Student: The target is holo-[acyl-carrier-protein] synthase from Bacillota: MIIGVGCDIVEISRISLEIGERILTDLEKKLCEDFNENRKLEFIAGRFCAKEAIVKALNKKVLLSDIEVLYKDDKPYCKFEDYKISVSISHEKNYAIAFAICEKDI

The starting minibinder is: HLSASRAAPSGNLPPSVRRQVERMLSQPLTADELERVTRQYVAQAEDHLARARRRGDPELERLMAGVRGGSFEVYERLLREMQ

In silico complex, binder last:
């Protein structure tokens, strides 16, 4: 059953490496460790945007650093507690846009 | 055999967004789920569009208008660009 959806957008130029240190998990940091700075900022922007959308879809207080977004079958993948979370992330020039769907199994 | 009646959507959820949601879930939306998704998506997308207009940023406004209208390309391109 869908318990919520979330949508968020972030301007990539407002993203810093410090934000990445605060919100990324160790596995997410490993995914981008070899990126140059511009690509790393785009990655951080996508994760920030996706995690904000996930928080809206969960409709509860969750730290962004407690949410982990990896890849499965070349798609963003997120598992958090007993929720099934589907995520779509887009980059368009200076912006990242994310959409999240939160389901809870019975 | 019970047949689940799927009420016609009463909201403004773009068909492309509905198709994407059903594809992500691998199942059709129930009437209650469709209403919830429609209300939450539209409210959030319109809030972002209003913020874009207040900033006076025409590129952001075009992006958020596309999100509100259900531009499928916006949601799908990221998967390719992140690889």
């Amino acid at each position: 059953m869908i318990i919520g959806v979330g949508c968020d957008i972030v301007e990539i130029s407002r993203i810093s490496l410090e934000i990445g240190e605060r919100i990324l998990t160790d596995l997410e940091k490993k995914l981008c460790e070899d990126f140059n700075e511009n690509r790393k900022l785009e990655f951080i922007a996508g994760r920030f945007c996706a995690k904000e959308a996930i928080v809206k879809a969960l409709n509860k207080k969750v730290l962004l650093s407690d949410i982990e977004v990896l890849y499965k079958d070349d798609k963003p993948y997120c598992k958090f507690e007993d929720y099934k979370i589907s995520v779509s992330i887009s980059h368009e020039k200076n912006y990242a846009i994310a959409f999240a769907i939160c389901e809870k199994d019975i | 055999h019970l047949s689940a009646s799927r009420a016609a959507p009463s909201g403004n959820l773009p068909p492309s967004v509905r198709r994407q949601v059903e594809r992500m879930l691998s199942q059709p939306l129930t009437a209650d789920e469709l209403e919830r998704v429609t209300r939450q998506y539209v409210a959030q997308a319109e809030d972002h569009l209003a913020r874009a207009r207040r900033r006076g940023d025409p590129e952001l406004e075009r992006l958020m208008a596309g999100v509100r209208g259900g531009s499928f390309e916006v949601y799908e391109r990221l998967l390719r660009e992140m690889q």

Tutor: All structures and binding effects here are model predictions, so experiments might show something different.

Student: The first trial changes the binder's methionine 24 to glutamine, leucine 29 to phenylalanine and arginine 36 to lysine. Does it gain or lose affinity?

Tutor: It gains a great deal of predicted affinity and becomes the baseline. In helix 1, Gln24 keeps the target's Ser86 and Ile101 while trading Val87 for Ser88 and Phe99. Loop residue Phe29 covers the target's Ile2 and Ile101, where leucine only grazed Ile2. In helix 2, Lys36 replaces packing on target Ile3 with a hydrogen bond to Ile2's backbone. The binder also shifts, bringing its Pro14, Ser16 and Val17 against target Glu92. This trial alone cannot apportion the credit.

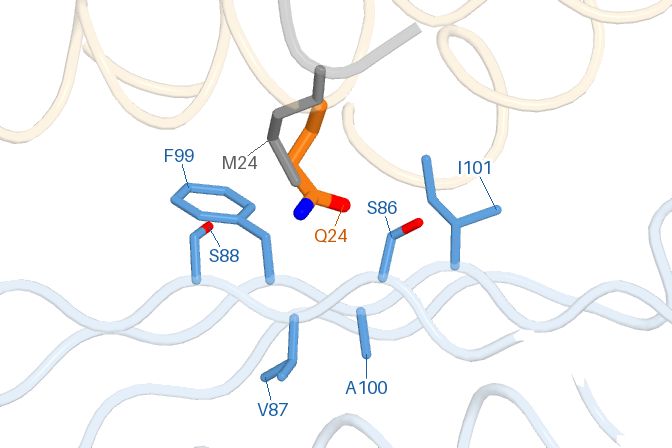
Methionine 24 to glutamine near target Ser86, Ser88, Phe99 and Ile101, with the old side chain gray, the new one orange and target residues blue. Only one of the repeated predictions is pictured each time, with dashes for its possible hydrogen bonds; some don't hold up in repeat predictions, and the text doesn't count them.

Student: Does glutamate 33 to lysine improve binding, or is it a liability?

Tutor: It is a major predicted liability. Glu33, in helix 2, rests against the target's Ile2, which lysine scarcely reaches. Lost packing or the reversed charge may contribute, though the contacts hardly explain so large a drop.

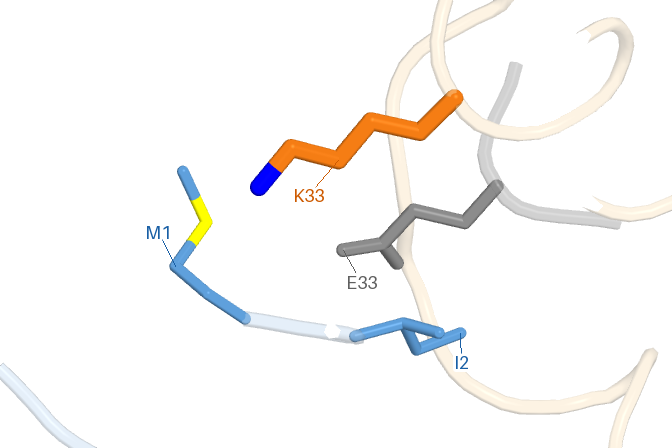
Glutamate 33 to lysine beside target Met1 and Ile2.

Student: Are glutamine 20 to phenylalanine, arginine 55 to lysine and leucine 60 to isoleucine together an upgrade or a downgrade?

Tutor: A steep predicted downgrade, with no reliable placement on the target. In the baseline, helix 1's Gln20 hydrogen-bonds to target Ser88, helix 2's Arg55 forms a salt bridge with target Glu11, and helix 3's Leu60 sits on target Ile9 and Tyr95. Phenylalanine cannot make that hydrogen bond, but any of the three could be responsible.

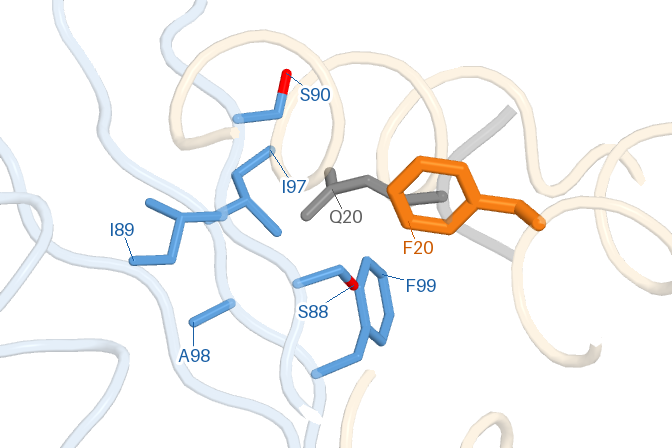
Glutamine 20 to phenylalanine near target Ser88, Ile89 and Phe99.

Student: What happens to affinity with serine 16 to glutamine?

Tutor: Predicted affinity falls sharply, and the binder's position becomes uncertain. Ser16, in helix 1, hydrogen-bonds to the target's Glu92. Glutamine is polar too, so its extra length may be the difficulty.

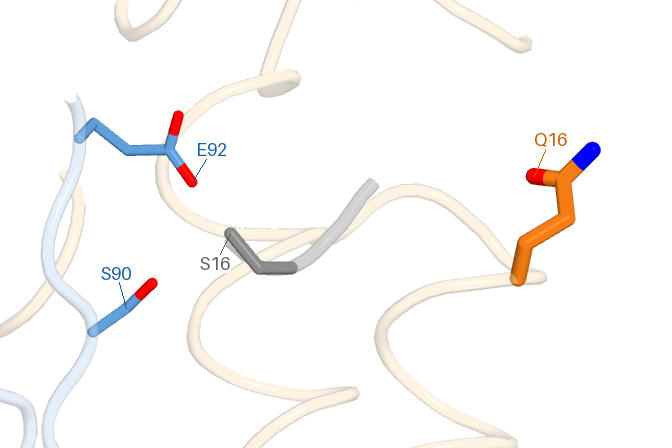
Serine 16 to glutamine beside target Ser90 and Glu92.

Student: Do serine 16 to glycine, phenylalanine 29 to leucine and lysine 36 to arginine help or hurt?

Tutor: They are predicted to hurt. Gly16 loses the bond to target Glu92, and Leu29 keeps target Ile2 but loses Ile101. Arg36 bonds to the backbone of both Ile2 and Ile3 on the target. The binder shifts, and its Pro14 and Val17 also leave Glu92. The losses apparently outweigh the added bonding.

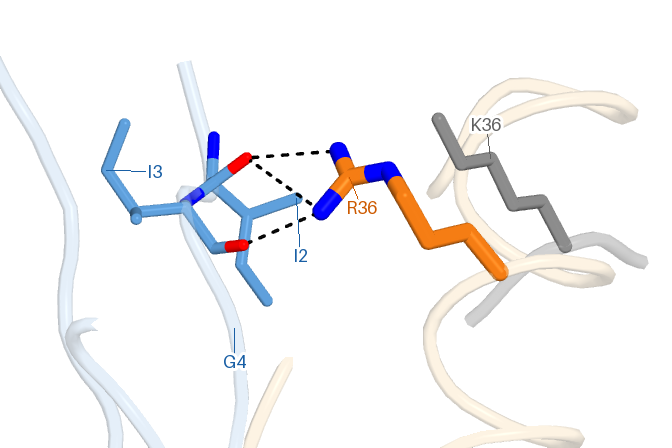
Lysine 36 to arginine near target Ile2, Ile3 and Gly4.

Student: Is glutamate 59 to arginine a step up or down?

Tutor: A long step down in predicted binding, without a dependable pose. Glu59, in helix 3, hydrogen-bonds to the target's Asn94 and lies against Tyr95. A positive side chain may be unwelcome so near the target's Lys93.

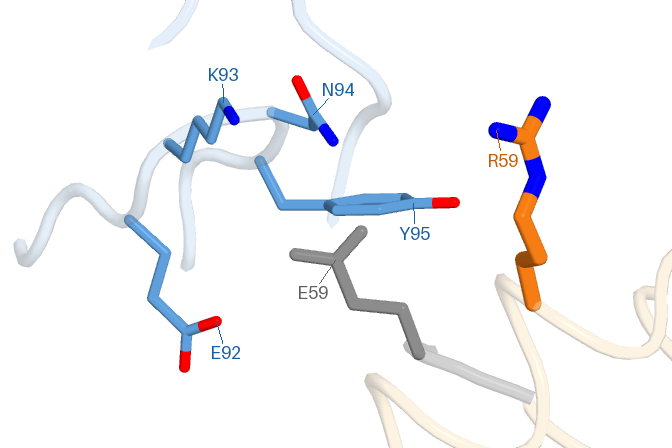
Glutamate 59 to arginine near target Lys93, Asn94 and Tyr95.

Student: How does affinity respond to glutamine 20 to tyrosine, glutamine 27 to histidine and glutamine 40 to tyrosine?

Tutor: The computed loss is large. Tyr20 gives up the bond to target Ser88 and lies on Phe99 and Ile101. In the loop, His27 loses glutamine's bond to target Ser86. In helix 2, Tyr40 exchanges a bond to target Val5's backbone for one to Asn59. The binder shifts away from target Glu92 as well. Together, the rings seem poor substitutes for amides that bond to the target's strands.

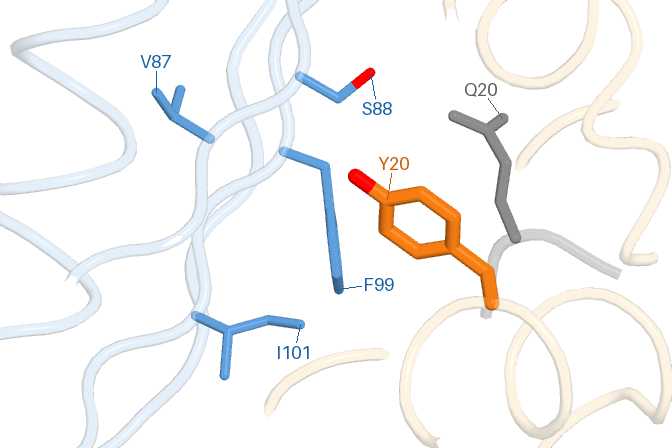
Glutamine 20 to tyrosine near target Ser88, Phe99 and Ile101.

Student: Is returning glutamine 24 to methionine a benefit or a liability?

Tutor: A serious liability in the prediction. Met24 touches the target's Val87 instead of Ser88, while binder Val17 leaves target Phe99 and binder Gln20 stops packing on Ser88. This isolates glutamine as important to the baseline, perhaps because its polar tip suits the target's serines and helps seat helix 1.

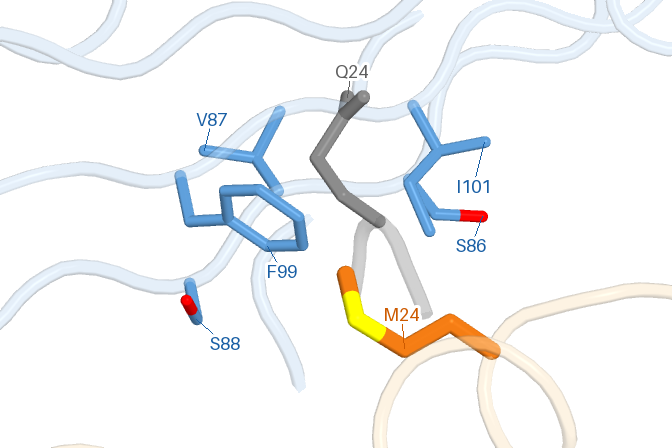
Glutamine 24 to methionine near target Ser86, Val87 and Ser88.

Student: Would glutamine 20 to leucine, phenylalanine 29 to aspartate and arginine 55 to tyrosine be an upgrade?

Tutor: They are a severe predicted downgrade, with no trustworthy binding arrangement. Leucine cannot hydrogen-bond to target Ser88, tyrosine cannot form a salt bridge with target Glu11, and aspartate puts a charge where phenylalanine covers two target isoleucines. Their separate costs are unknown.

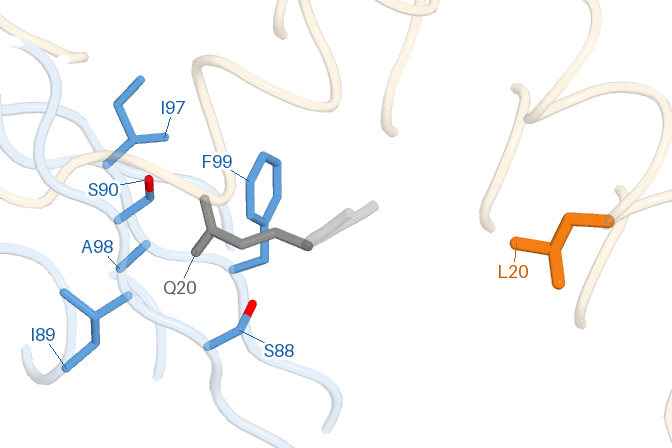
Glutamine 20 to leucine near target Ser88, Ile89 and Phe99.

Student: Is affinity gained or lost with glutamine 27 to serine, leucine 63 to proline and valine 67 to arginine?

Tutor: Much predicted affinity is lost, and the docking is uncertain. Serine may be too short to reach target Ser86. In helix 3, Leu63 covers the target's Ile9, Tyr95 and Ile97, and Val67 meets its Phe99. Proline could distort that helix, and arginine brings charge to a hydrophobic contact.

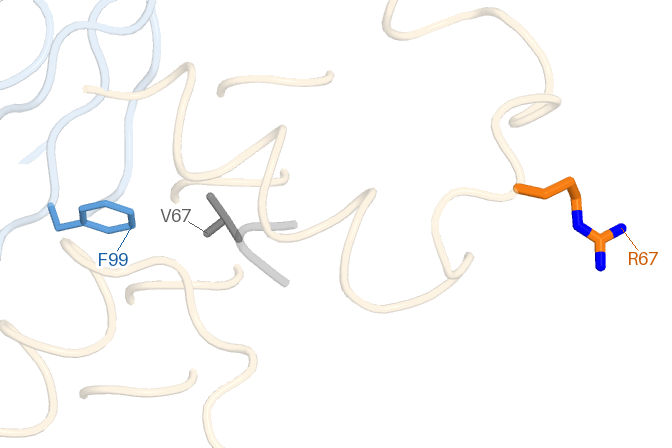
Valine 67 to arginine beside target Phe99.

Student: Does serine 71 to isoleucine help or hinder binding?

Tutor: It improves predicted binding and joins the baseline. Neither side chain at this helix 3 position touches the target consistently. However, binder Tyr41 gains packing on target Gly6 and Cys7 and a hydrogen bond to Ala100's backbone. The effect looks indirect, possibly through firmer packing within the binder.

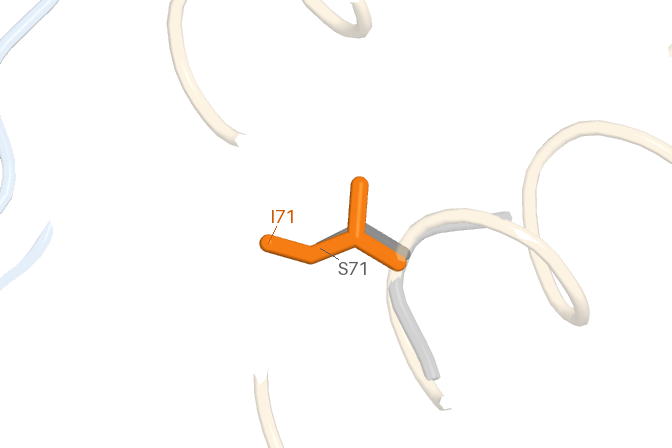
Serine 71 to isoleucine, with no target residue close enough to draw.

Student: Upgrade or downgrade for arginine 55 to methionine?

Tutor: A sideways move in the prediction, so Arg55 stays. Methionine makes no lasting target contact. It gives up the salt bridge to target Glu11 but also relieves the like-charge approach to target Arg14, and those effects may cancel.

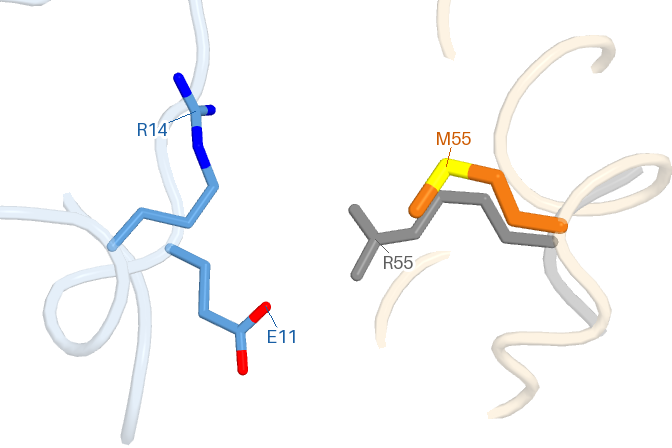
Arginine 55 to methionine near target Glu11 and Arg14.

Student: What does histidine 48 to alanine do to affinity?

Tutor: It lowers predicted affinity. His48, in helix 2, hydrogen-bonds to the backbone of target Cys7 and packs against Asp8 and Ile9. Alanine only brushes Ile9, suggesting this position needs reach and a polar group.

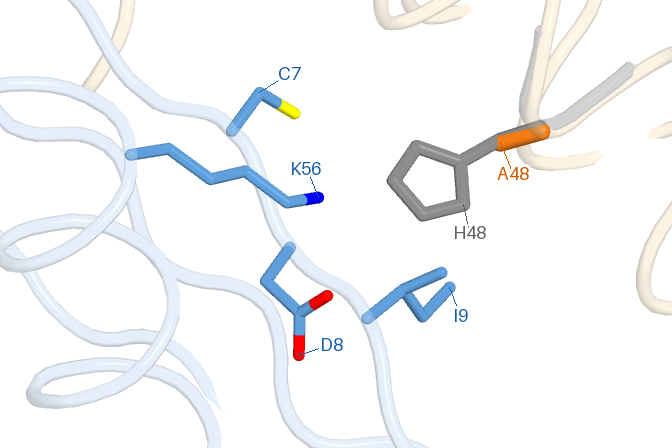
Histidine 48 to alanine near target Cys7, Asp8 and Ile9.

Student: Is tyrosine 41 to isoleucine an improvement or a liability?

Tutor: A predicted liability. From helix 2, tyrosine spans the target's Val5, Gly6, Cys7, Phe99 and Ile101 and bonds to Ala100's backbone. Isoleucine retains only Val5 and Phe99. Binder Gln24 gains hydrogen bonds, but these apparently cannot make up for the broad ring.

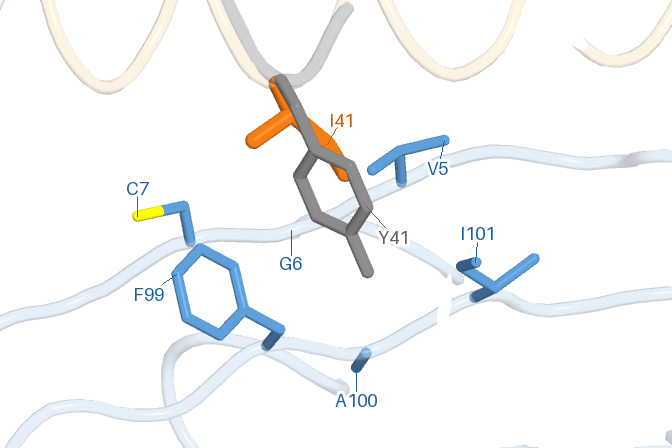
Tyrosine 41 to isoleucine near target Val5, Gly6, Phe99 and Ile101.

Student: Is leucine 60 to phenylalanine an upgrade or a downgrade?

Tutor: A large predicted downgrade, leaving no convincing pose. Leucine nestles against the target's Ile9 and Tyr95. A ring may fit less comfortably, though without a pose that remains a guess.

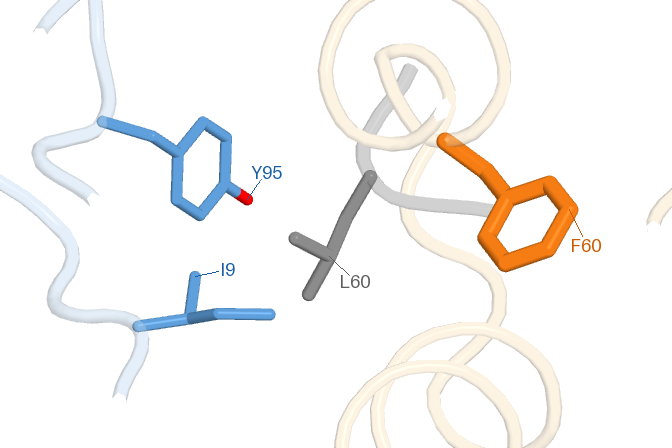
Leucine 60 to phenylalanine beside target Ile9 and Tyr95.

Student: Does combining valine 17 to leucine, glutamine 27 to methionine and leucine 60 to phenylalanine raise or lower affinity?

Tutor: It lowers computed affinity. In helix 1, Leu17 keeps target Ile97 but loses Glu92 and Phe99. Met27 touches target Ser86 without glutamine's hydrogen bond, and binder Lys36 and Tyr41 lose their bonds to the target's backbone. Phe60 does pack on target Ile9 and Tyr95 here, so the ring can fit in some settings.

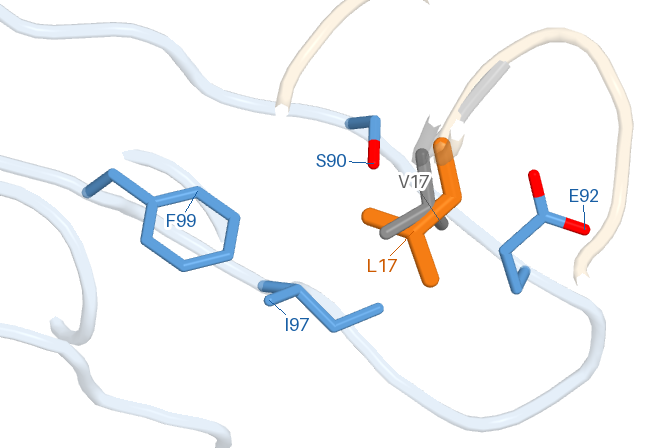
Valine 17 to leucine near target Glu92, Ile97 and Phe99.

Student: Does tyrosine 41 to phenylalanine help or hurt?

Tutor: It helps predicted binding and is carried into the baseline. The ring still covers the target's Val5, Gly6, Phe99 and Ile101, while losing Cys7 and the bond to Ala100. Binder Gln24 gains a hydrogen bond to target Ser88. Alongside the isoleucine result, this suggests the ring is what matters, and burying a hydroxyl may cost more than its bond repays.

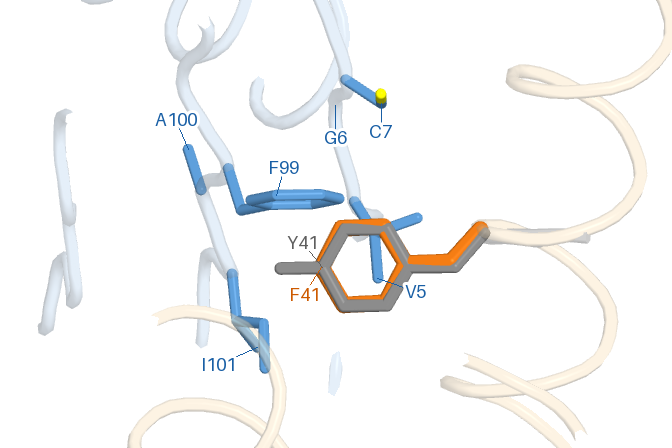
Tyrosine 41 to phenylalanine near target Val5, Phe99, Ala100 and Ile101.

Student: Is leucine 63 to phenylalanine a step forward or back?

Tutor: Neither; predicted binding is about level, and Leu63 stays. Phenylalanine keeps target Ile9 and Tyr95 and trades Ile97 for Glu92, while binder Val67 picks up Ile97. Hydrophobic coverage seems simply to be redistributed.

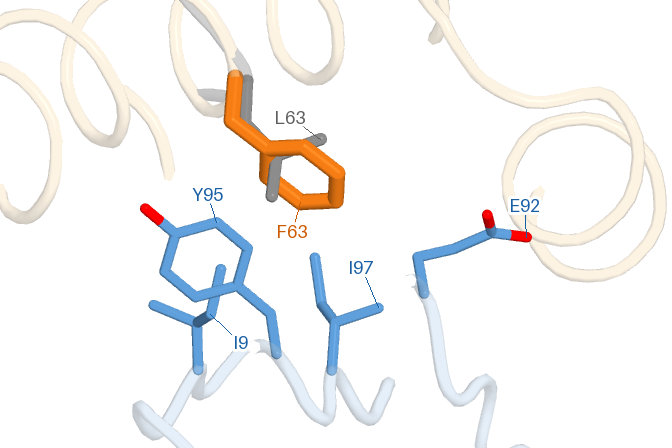
Leucine 63 to phenylalanine near target Ile9, Glu92, Tyr95 and Ile97.

Student: Does serine 16 to asparagine gain or lose affinity?

Tutor: Predicted affinity is roughly conserved, so Ser16 remains. Asparagine loses the hydrogen bond and merely skims the target's Ser90, His91 and Glu92. That bond therefore seems dispensable, and glutamine's earlier loss more likely reflects its length.

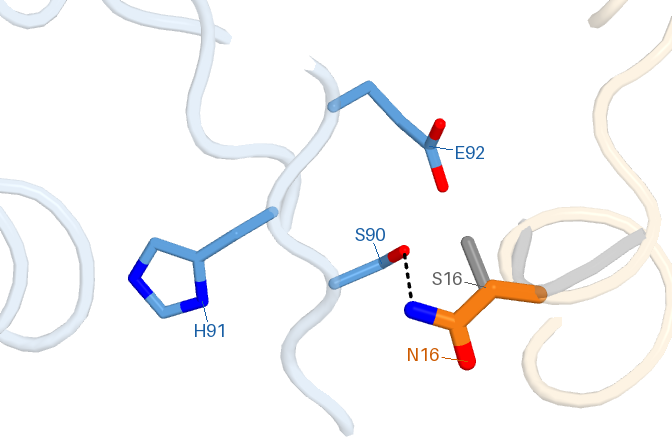
Serine 16 to asparagine near target Ser90, His91 and Glu92.

Student: Which design is best overall?

Tutor: The one carrying Gln24, Phe29, Lys36, Phe41 and Ile71. It has a confidently modelled interface and is predicted to bind far better than the start.

Its sequence is: HLSASRAAPSGNLPPSVRRQVERQLSQPFTADELEKVTRQFVAQAEDHLARARRRGDPELERLMAGVRGGIFEVYERLLREMQ

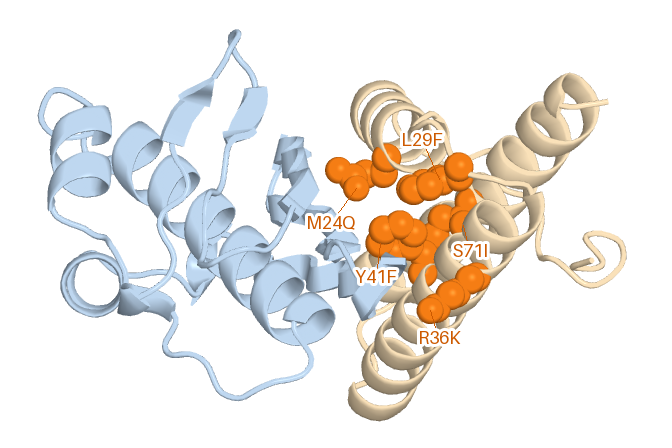
The final complex, with the target pale blue, the binder pale orange and side chains that differ from the start as orange spheres.

Student: What does this target want from a binder?

Tutor: The predictions favor hydrophobic cover with well-placed polar groups beside it. Binder Phe41 supplies a ring over target Val5, Phe99 and Ile101, while Phe29 and Val37 cover target Ile2 and Ile101. Binder Leu60 and Leu63 cover target Ile9 and Tyr95, with phenylalanine tolerated at 63. Isoleucine at binder position 71 appears to help indirectly.

Binder glutamines 20, 24 and 27 meet the target's Ser86 and Ser88, with the clearest evidence for Gln24. Binder Lys36, Gln40, Gln44 and His48 hydrogen-bond along the target's backbone from Ile2 to Cys7. A salt bridge from binder position 55 seems optional.

On the binder, the predictions argue against reversing the charge of Glu33 or Glu59, shrinking the side chains at 41 or 48, and placing glutamine at 16, methionine at 24 or phenylalanine at 60.